# Antibody Fv substitutions against IS3 family transposase OrfB

The target is IS3 family transposase OrfB from Gammaproteobacteria.

Target sequence: MKYVFIEKHQAEFSIKAMCRVLRVARSGWYTWCQRRTRISPRQQFRQHCDSVVLAAFTRSKQRYGAPRLTDELRAQGYPFNVKTVGQACAVRG

Starting Fv, numbered sequentially along each chain: VH: EVQLQESGPGLVKPSETLSLTCTVSGDSISYYTWNWIRQPPGRALEWMGYINSNGNTYYSLSLRSRITISRDTSKNQYSLRLSSVTAADTAMYYCALGGVLTRLLAYWGQGTTVTVSS VL: DIVLTQSPSSLSASVGDRVTITCRASESIGDDLFTYLHWFQQKPGKAPKLLIYLADTLKSGVPSRFSGSGSGTDFTLTISSLQPEDFATYYCQQSYSSLSTFGQGTKLEIK

This is the structural model for those sequences.
């Protein structure tokens, strides 16, 4: 409900102001938007990879680089290569 | 309160790279979608592409092989590079803020003219 | 790509006329939350100005003589009583796809 209002009215009010008035976290609105964003199948695969890599990077307390993360993710059954994982890490920056 | 301003060379030689920067004030570039739109003289508006807050890029199919959009969060700026330009790339170029989900182009810069000529 | 086709491509009308401009999408551009169709006005030498967003929502500061309607694939911009300052080119734009597109534009001239 509140997130729909924020997304609808961003041409009228800043996201920051609406989040403050509605007492919602800006990150909550952002996450809600991302879950609903329409993308091509090619971009959908990239978004899935980025999400999985981010979770693994966070669990490692940001200590693992792309080769180590790739090995761990493959052990969990994800068919990612080092280049794909490296791109996800670079986006996270 | 969000303001966008395009900057860059107004003249580019054929076969070279067109490079523009959009400076954003009034909010952080770490949210929203950050778009480039162009308009050749007397022609329709053409959406070129955007970069989102995750750094993911989405490009129009006609420009995909020649376009790069990037951002510099420390300067609150994002940029357009268009390689191998021809006279057909002569246009007014606009930067614009878009919604995350709606991608509504809510705020626009004033635009900057780029001419491709020898 | 989602193709937007505007009709007419140009028209002339008199002050006080009711003007209707249509935009047809090559596929449905709505979901359970929004209809992702927007209307812009552009005067010569100026950046486009948002008039109507999400099919029927009037941007603040835009005169109430402007309205938008439609769903699915068929959309309409209406000016109820044309004023001299309304001469401009009007564009529809869809943002349903991650690859946004504009209509070809409708040039409105005042007699």
């Amino acid at each position: 409900m509140k997130y729909v209002f924020i997304e609808k009215h961003q041409a009228e009010f800043s996201i920051k102001a609406m989040c403050r008035v509605l007492r919602v976290a800006r990150s909550g609105w952002y996450t809600w938007c991302q879950r609903r964003t329409r993308i091509s199948p090619r971009q959908q695969f990239r978004q899935h990879c980025d999400s999985v890599v981010l979770a693994a990077f966070t669990r490692s307390k940001q200590r693992y680089g792309a080769p180590r993360l790739t090995d761990e993710l493959r052990a969990q059954g994800y068919p990612f290569n080092v280049k794909t994982v490296g791109q996800a890490c670079a986006v996270r920056g | 309160e969000v303001q966008l301003q395009e900057s860059g060379p107004g003249l580019v030689k054929p076969s070279e790279t067109l490079s523009l920067t959009c400076t954003v004030s009034g909010d952080s570039i770490s949210y929203y979608t950050w778009n480039w739109i162009r308009q050749p003289p007397g022609r329709a508006l053409e959406w070129m592409g955007y970069i989102n807050s995750n750094g993911n890029t989405y490009y129009s199919l006609s420009l995909r092989s020649r376009i790069t959009i990037s951002r510099d969060t420390s300067k609150n700026q994002y940029s357009l590079r268009l390689s191998s330009v021809t006279a057909a790339d002569t246009a007014m170029y606009y930067c614009a803020l878009g919604g995350v989900l709606t991608r509504l182009l809510a705020y626009w810069g004033q635009g900057t003219t780029v001419t491709v000529s020898s | 790509d989602i193709v937007l086709t505007q009709s007419p491509s140009s028209l002339s009308a008199s002050v006080g006329d009711r003007v209707t401009i249509t935009c047809r999408a090559s596929e449905s551009i709505g979901d359970d939350l929004f209809t992702y169709l927007h209307w812009f006005q552009q005067k010569p030498g100026k950046a486009p100005k948002l008039l109507i967003y999400l099919a029927d929502t009037l941007k603040s500061g835009v005169p109430s003589r402007f309205s938008g309607s439609g769903s699915g694939t068929d959309f309409t911009l209406t000016i109820s009583s044309l004023q001299p300052e309304d001469f401009a080119t009007y564009y529809c734009q869809q943002s349903y796809s991650s690859l946004s597109t504009f209509g070809q534009g409708t040039k409105l001239e005042i007699k």

All structures and outcomes here are computational predictions, not measurements.

## 1. Heavy-chain p.Gly99Ala

For p.Gly99Ala, the predicted binding verdict is neutral. Like the glycine, this CDR-H3 alanine only grazes target Glu7 and Gln10. Heavy-chain Tyr32 gains a hydrogen bond to the target Ile15 backbone, without evident benefit. The starting design remains the baseline.

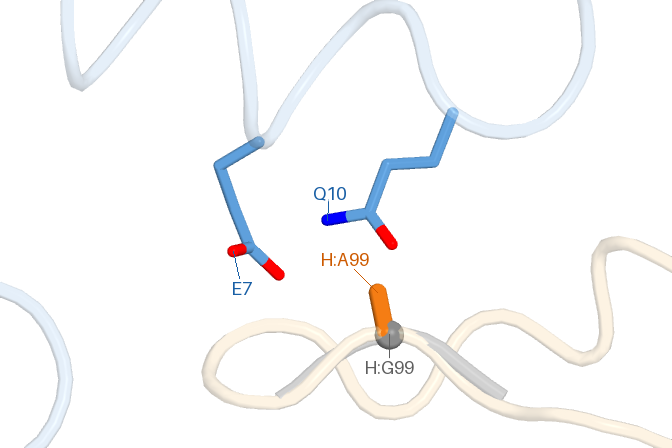
Heavy-chain p.Gly99Ala near target Glu7 and Gln10, overlaid on the new pose, with the old residue gray, the new orange and the target blue. These views use one predicted model apiece and draw its polar contacts as dashes; only those that persist from model to model count as bonds in the text.

## 2. Heavy-chain p.Arg103Lys / light-chain p.Ser60Gly

With this pair in place, modelled target engagement is worse than the baseline's. Heavy-chain Arg103 in CDR-H3 makes only marginal contact, whereas light-chain Ser60 in CDR-L2 hydrogen-bonds to target Glu12 through both backbone and side chain. Losing that hydroxyl may matter, but the candidate cannot be placed reliably and neither substitution is isolated. Both are dropped.

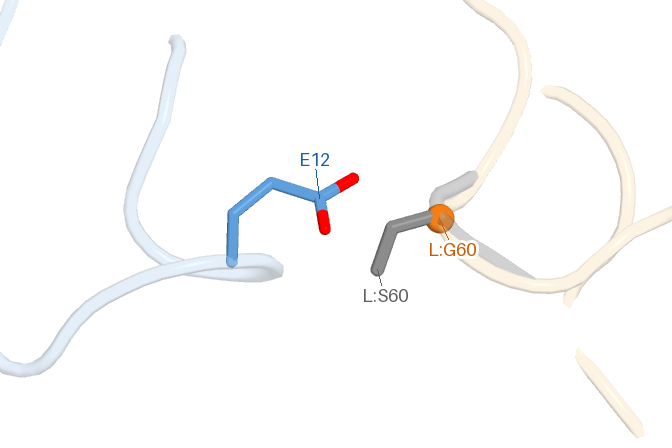
Light-chain p.Ser60Gly beside target Glu12, overlaid on the baseline pose.

## 3. Heavy-chain p.Tyr31Asp

The p.Tyr31Asp candidate outperforms the baseline in predicted binding. The CDR-H1 tyrosine rests against target Arg26, Trp29 and Tyr30. Aspartate instead forms a salt bridge with Arg26, hydrogen-bonds to Tyr30 and contacts Ile15. Its compact carboxylate probably complements the arginine's charge and the tyrosine's hydroxyl better than a ring does. This becomes the baseline.

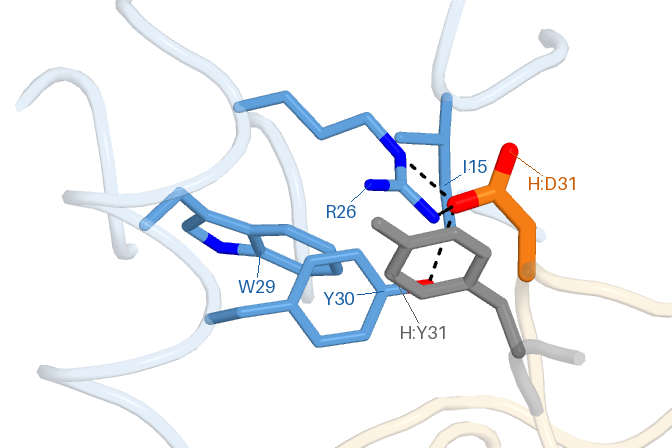
Heavy-chain p.Tyr31Asp among target Ile15, Arg26, Trp29 and Tyr30.

## 4. Heavy-chain p.Tyr32Lys/p.Val100Ala

Between the baseline and this candidate, the better predicted binder is the baseline, by far. Heavy-chain Tyr32 in CDR-H1 lies against target Ile15 and hydrogen-bonds to its backbone, while Val100 in CDR-H3 nestles against target Trp29, Tyr30 and Cys33. No trustworthy pose emerges after substitution. Poorer nonpolar packing at either position could be responsible, and neither change is kept.

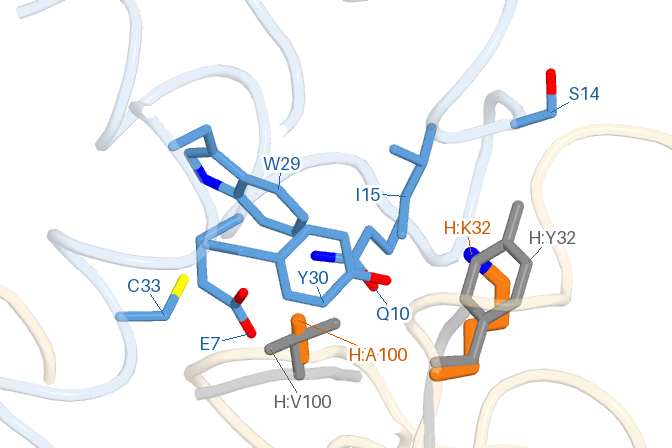
Heavy-chain p.Tyr32Lys/p.Val100Ala overlaid on the baseline pose, near target Ile15, Trp29, Tyr30 and Cys33.

## 5. Heavy-chain p.Val100His / light-chain p.Phe34Asn

When this pair enters the binder, predicted affinity falls sharply. Histidine brings a larger, polar ring to valine's hydrophobic patch. Asparagine removes the CDR-L1 ring that covers target Val4, Glu7 and Lys8. Either could disrupt packing, though the pose is too uncertain to show new contacts. The baseline stands.

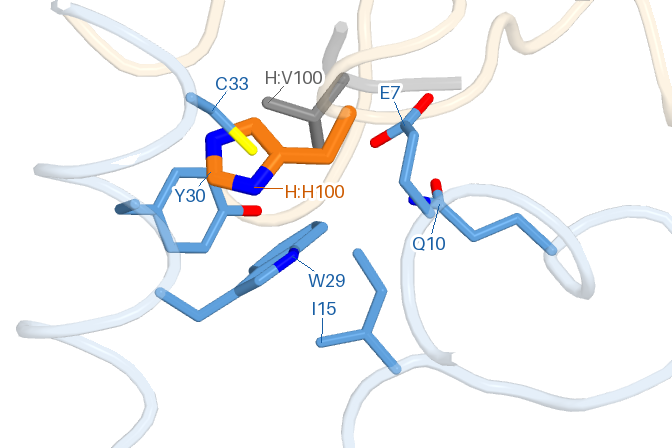
Heavy-chain p.Val100His overlaid on the baseline pose, near target Trp29, Tyr30 and Cys33.

## 6. Heavy-chain p.Ser53Tyr

Here p.Ser53Tyr is examined, and computed binding is enhanced. Both CDR-H2 residues touch target Tyr30, but tyrosine also reaches target Gln34 with a hydrogen bond. That longer reach plausibly outweighs the contact lost between heavy-chain Leu101 and target Cys33. The substitution joins the baseline.

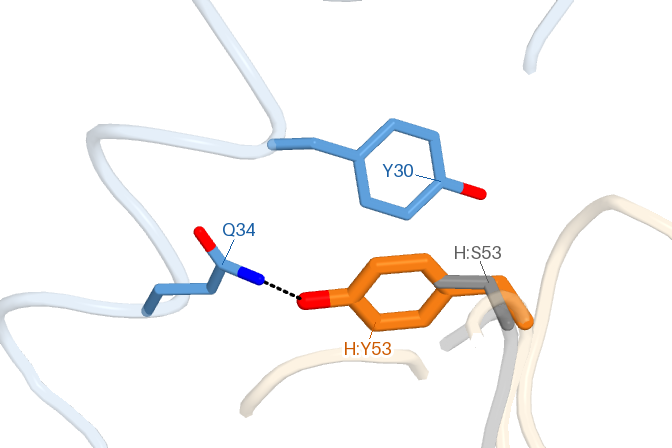
Heavy-chain p.Ser53Tyr with target Tyr30 and Gln34, overlaid on the new pose.

## 7. Heavy-chain p.Tyr32Arg/p.Thr102Ser

For p.Tyr32Arg/p.Thr102Ser, the predicted verdict is strongly unfavorable. Arginine still touches target Ile15 and bonds to the Gln10 backbone, but loses tyrosine's hydrogen bonds to Ile15 and Tyr30. The CDR-H3 serine keeps threonine's hydrogen bonds to target Glu7, loses its packing there and adds a bond to Gln10. Hydrogen bonds from heavy-chain Leu101 to target Glu7 and light-chain Tyr53 to target Glu12 also disappear. This candidate alone cannot apportion the damage, and it is dropped.

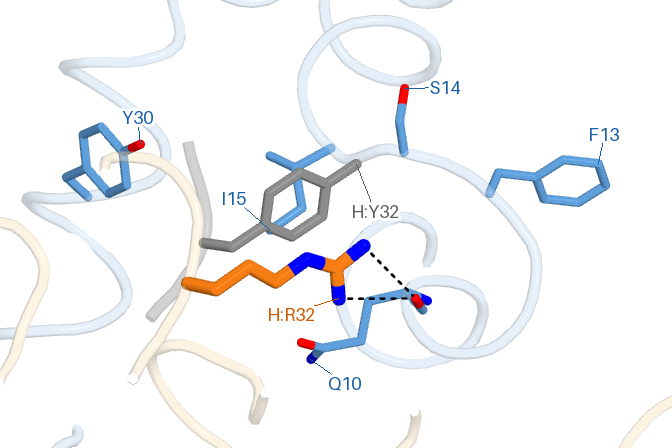
Heavy-chain p.Tyr32Arg in the paired candidate, near target Gln10, Ile15 and Tyr30.

## 8. Heavy-chain p.Tyr32Arg

With only p.Tyr32Arg in place, modelled engagement is worse than the baseline's. A hydrogen bond to target Gln10 replaces all of tyrosine's contacts, and heavy-chain Asp31 and Tyr53 lose their bonds to target Tyr30 and Gln34, respectively. The ring seems to seat this region in a way flexible arginine cannot. Tyrosine stays.

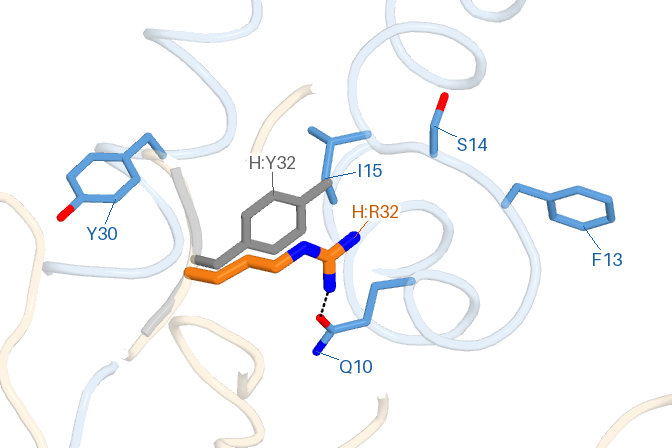
Heavy-chain p.Tyr32Arg alone, near target Gln10, Ile15 and Tyr30.

## 9. Heavy-chain p.Gly99Ala/p.Thr102Ser

This candidate's predicted binding surpasses the baseline's. Alanine now settles against target Gln10, which glycine only skims, and serine retains the hydrogen bonds to target Glu7. Heavy-chain Asn56 gains a bond to target Gln44, while light-chain Leu33 leaves target Val4.

Neither substitution earns sole credit: alanine is neutral in candidate 1, and adding serine fares worse in candidate 7 than omitting it in candidate 8. Their value probably depends on the surrounding residues. Both enter the baseline.

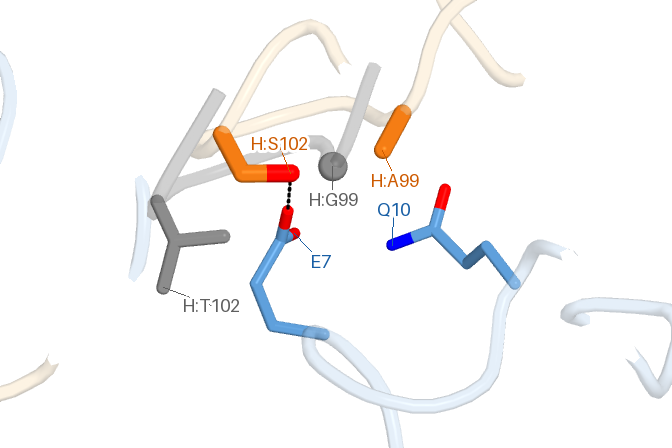
Heavy-chain p.Gly99Ala/p.Thr102Ser beside target Glu7 and Gln10.

## 10. Heavy-chain p.Tyr59Arg

Between the baseline and p.Tyr59Arg, neither is the clearly better predicted binder. Both CDR-H2 side chains lean on target Ser51, suggesting that this contact needs no ring. Heavy-chain Asn56 loses its bond to target Gln44, and heavy-chain Arg64 its salt bridge to target Asp50, at little apparent cost. The baseline is unchanged.

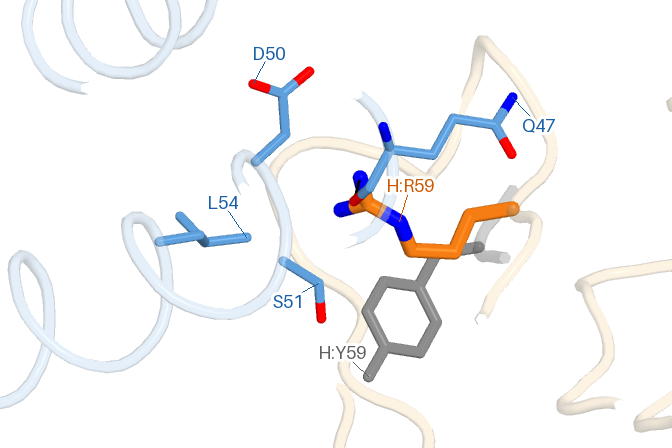
Heavy-chain p.Tyr59Arg near target Gln47, Asp50, Ser51 and Leu54.

## 11. Light-chain p.Leu54Arg

When p.Leu54Arg goes in, expected affinity drops steeply. The CDR-L2 arginine keeps leucine's contact with target Lys8 and bonds to its backbone, but brings a positive charge near that lysine, which may be costly. Across the interface, heavy-chain Tyr53 loses its bond to target Gln34, and heavy-chain Asn56 and Tyr58 disengage from target Gln44. Leucine stays.

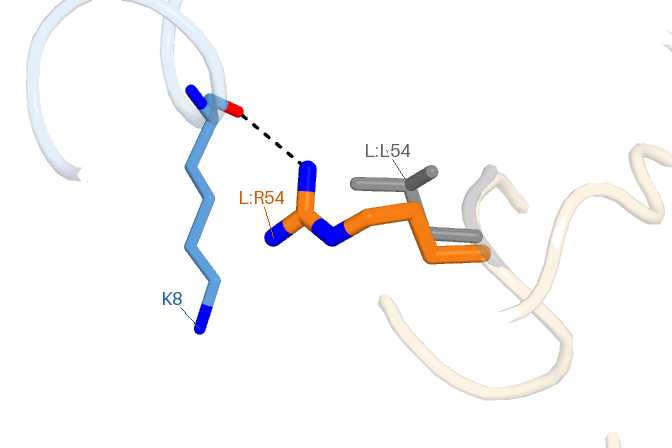
Light-chain p.Leu54Arg beside target Lys8, overlaid on the new pose.

## 12. Heavy-chain p.Asp31Tyr

Here the reversion p.Asp31Tyr is examined, and computed binding is greatly diminished. Tyrosine touches and hydrogen-bonds to target Arg26 but cannot reproduce the salt bridge. Neighbouring heavy-chain Ser30 and Tyr32 lose their backbone hydrogen bonds to target Arg26 and Tyr30, respectively. Aspartate apparently helps position the loop, and it is retained.

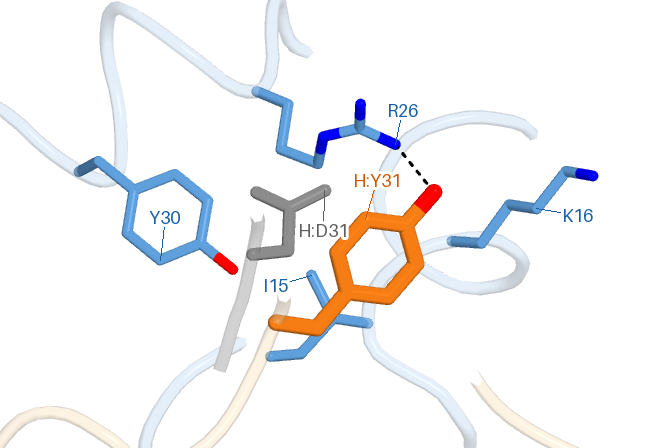
Heavy-chain p.Asp31Tyr among target Ile15, Lys16, Arg26 and Tyr30.

## 13. Light-chain p.Ser98Thr

For p.Ser98Thr, the predicted verdict is neutral. Either CDR-L3 residue meets target Ile39, so the added methyl seems to offer little. Heavy-chain contacts with target Gln44 and Ser51 lapse without a clear penalty. The baseline keeps serine.

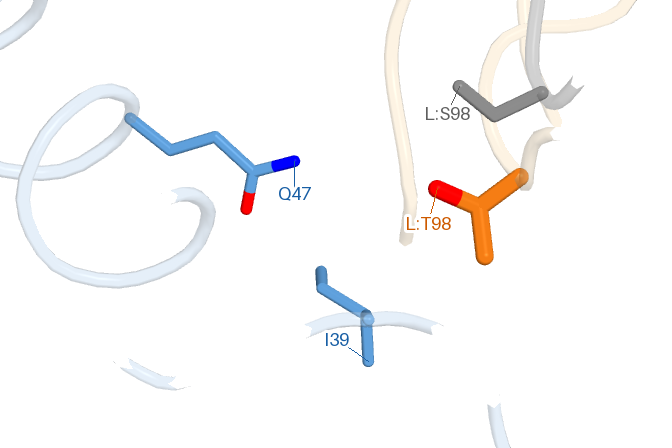
Light-chain p.Ser98Thr near target Ile39 and Gln47.

## 14. Heavy-chain p.Asp31Arg/p.Asn56Gln

With this pair in place, modelled engagement is far worse than the baseline's. Arginine replaces the salt bridge to target Arg26 with adjacent positive charges, and the CDR-H2 glutamine loses asparagine's bond to target Gln44 without finding a stable partner. Repulsion is the likelier cause, since candidates 10 and 13 tolerate losing that bond, but the substitutions are not tested separately. Both are dropped.

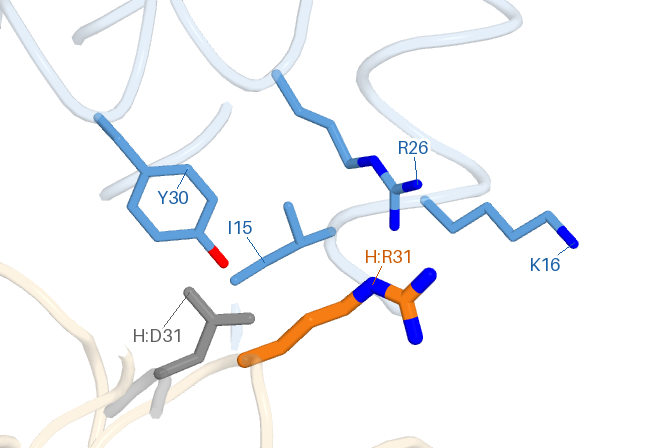
Heavy-chain p.Asp31Arg among target Ile15, Lys16, Arg26 and Tyr30.

## 15. Heavy-chain p.Tyr58Ile

The p.Tyr58Ile candidate roughly parallels the baseline in predicted binding. The CDR-H2 tyrosine spans target Ile39, Gln44 and Gln47, whereas isoleucine reaches only Gln47. The ring's wider coverage appears dispensable, but the substitution is not adopted.

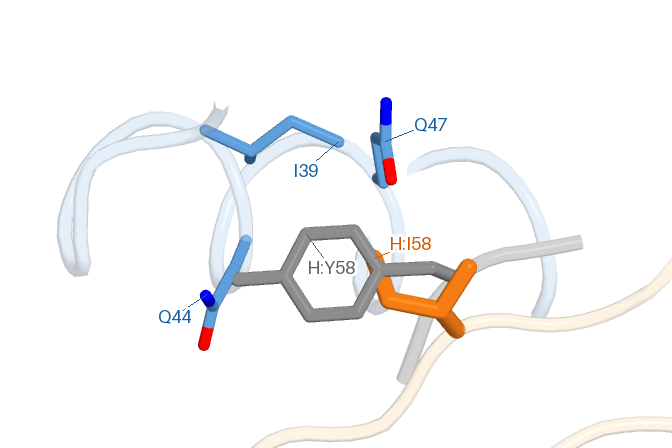
Heavy-chain p.Tyr58Ile near target Ile39, Gln44 and Gln47.

## Final design

Candidate 9 is the overall best, carrying heavy-chain p.Tyr31Asp/p.Ser53Tyr/p.Gly99Ala/p.Thr102Ser. Its predicted binding is far better than the starting design's, with moderate confidence in the modelled interface.

Final sequence: VH: EVQLQESGPGLVKPSETLSLTCTVSGDSISDYTWNWIRQPPGRALEWMGYINYNGNTYYSLSLRSRITISRDTSKNQYSLRLSSVTAADTAMYYCALGAVLSRLLAYWGQGTTVTVSS VL: DIVLTQSPSSLSASVGDRVTITCRASESIGDDLFTYLHWFQQKPGKAPKLLIYLADTLKSGVPSRFSGSGSGTDFTLTISSLQPEDFATYYCQQSYSSLSTFGQGTKLEIK

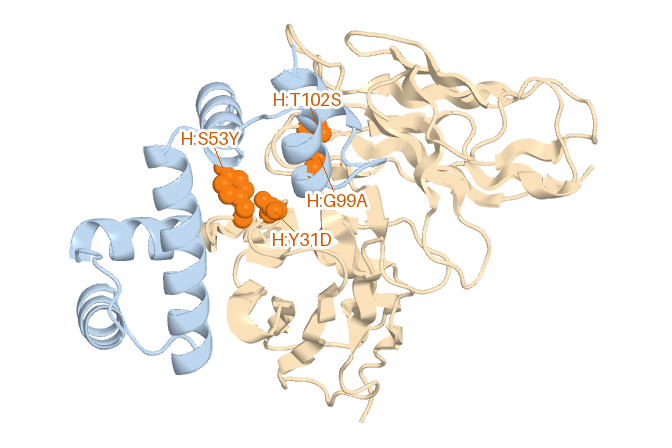
The final complex, with the target pale blue, the binder pale orange and side chains differing from the start as orange spheres.

## What this target wants

The predictions favor a small acidic residue at heavy-chain 31, facing target Arg26. They also favor tyrosines at heavy-chain 32, against target Ile15, and heavy-chain 53, reaching target Tyr30 and Gln34. In CDR-H3, they support small Ala99 and Ser102 together beside target Gln10 and Glu7. Hydrophobic heavy-chain Val100, aromatic light-chain Phe34 and hydroxyl-bearing light-chain Ser60 look worth keeping, although each is changed only within a pair. Light-chain Asp31 and Asp32 form salt bridges with target Arg38 and Arg36 but remain untested.

The predictions discourage tyrosine or arginine at heavy-chain 31, and positive charge at heavy-chain 32 or light-chain 54, even when a new hydrogen bond appears. Heavy-chain 58 and 59 and light-chain 98 tolerate the substitutions tried, with no predicted gain in binding.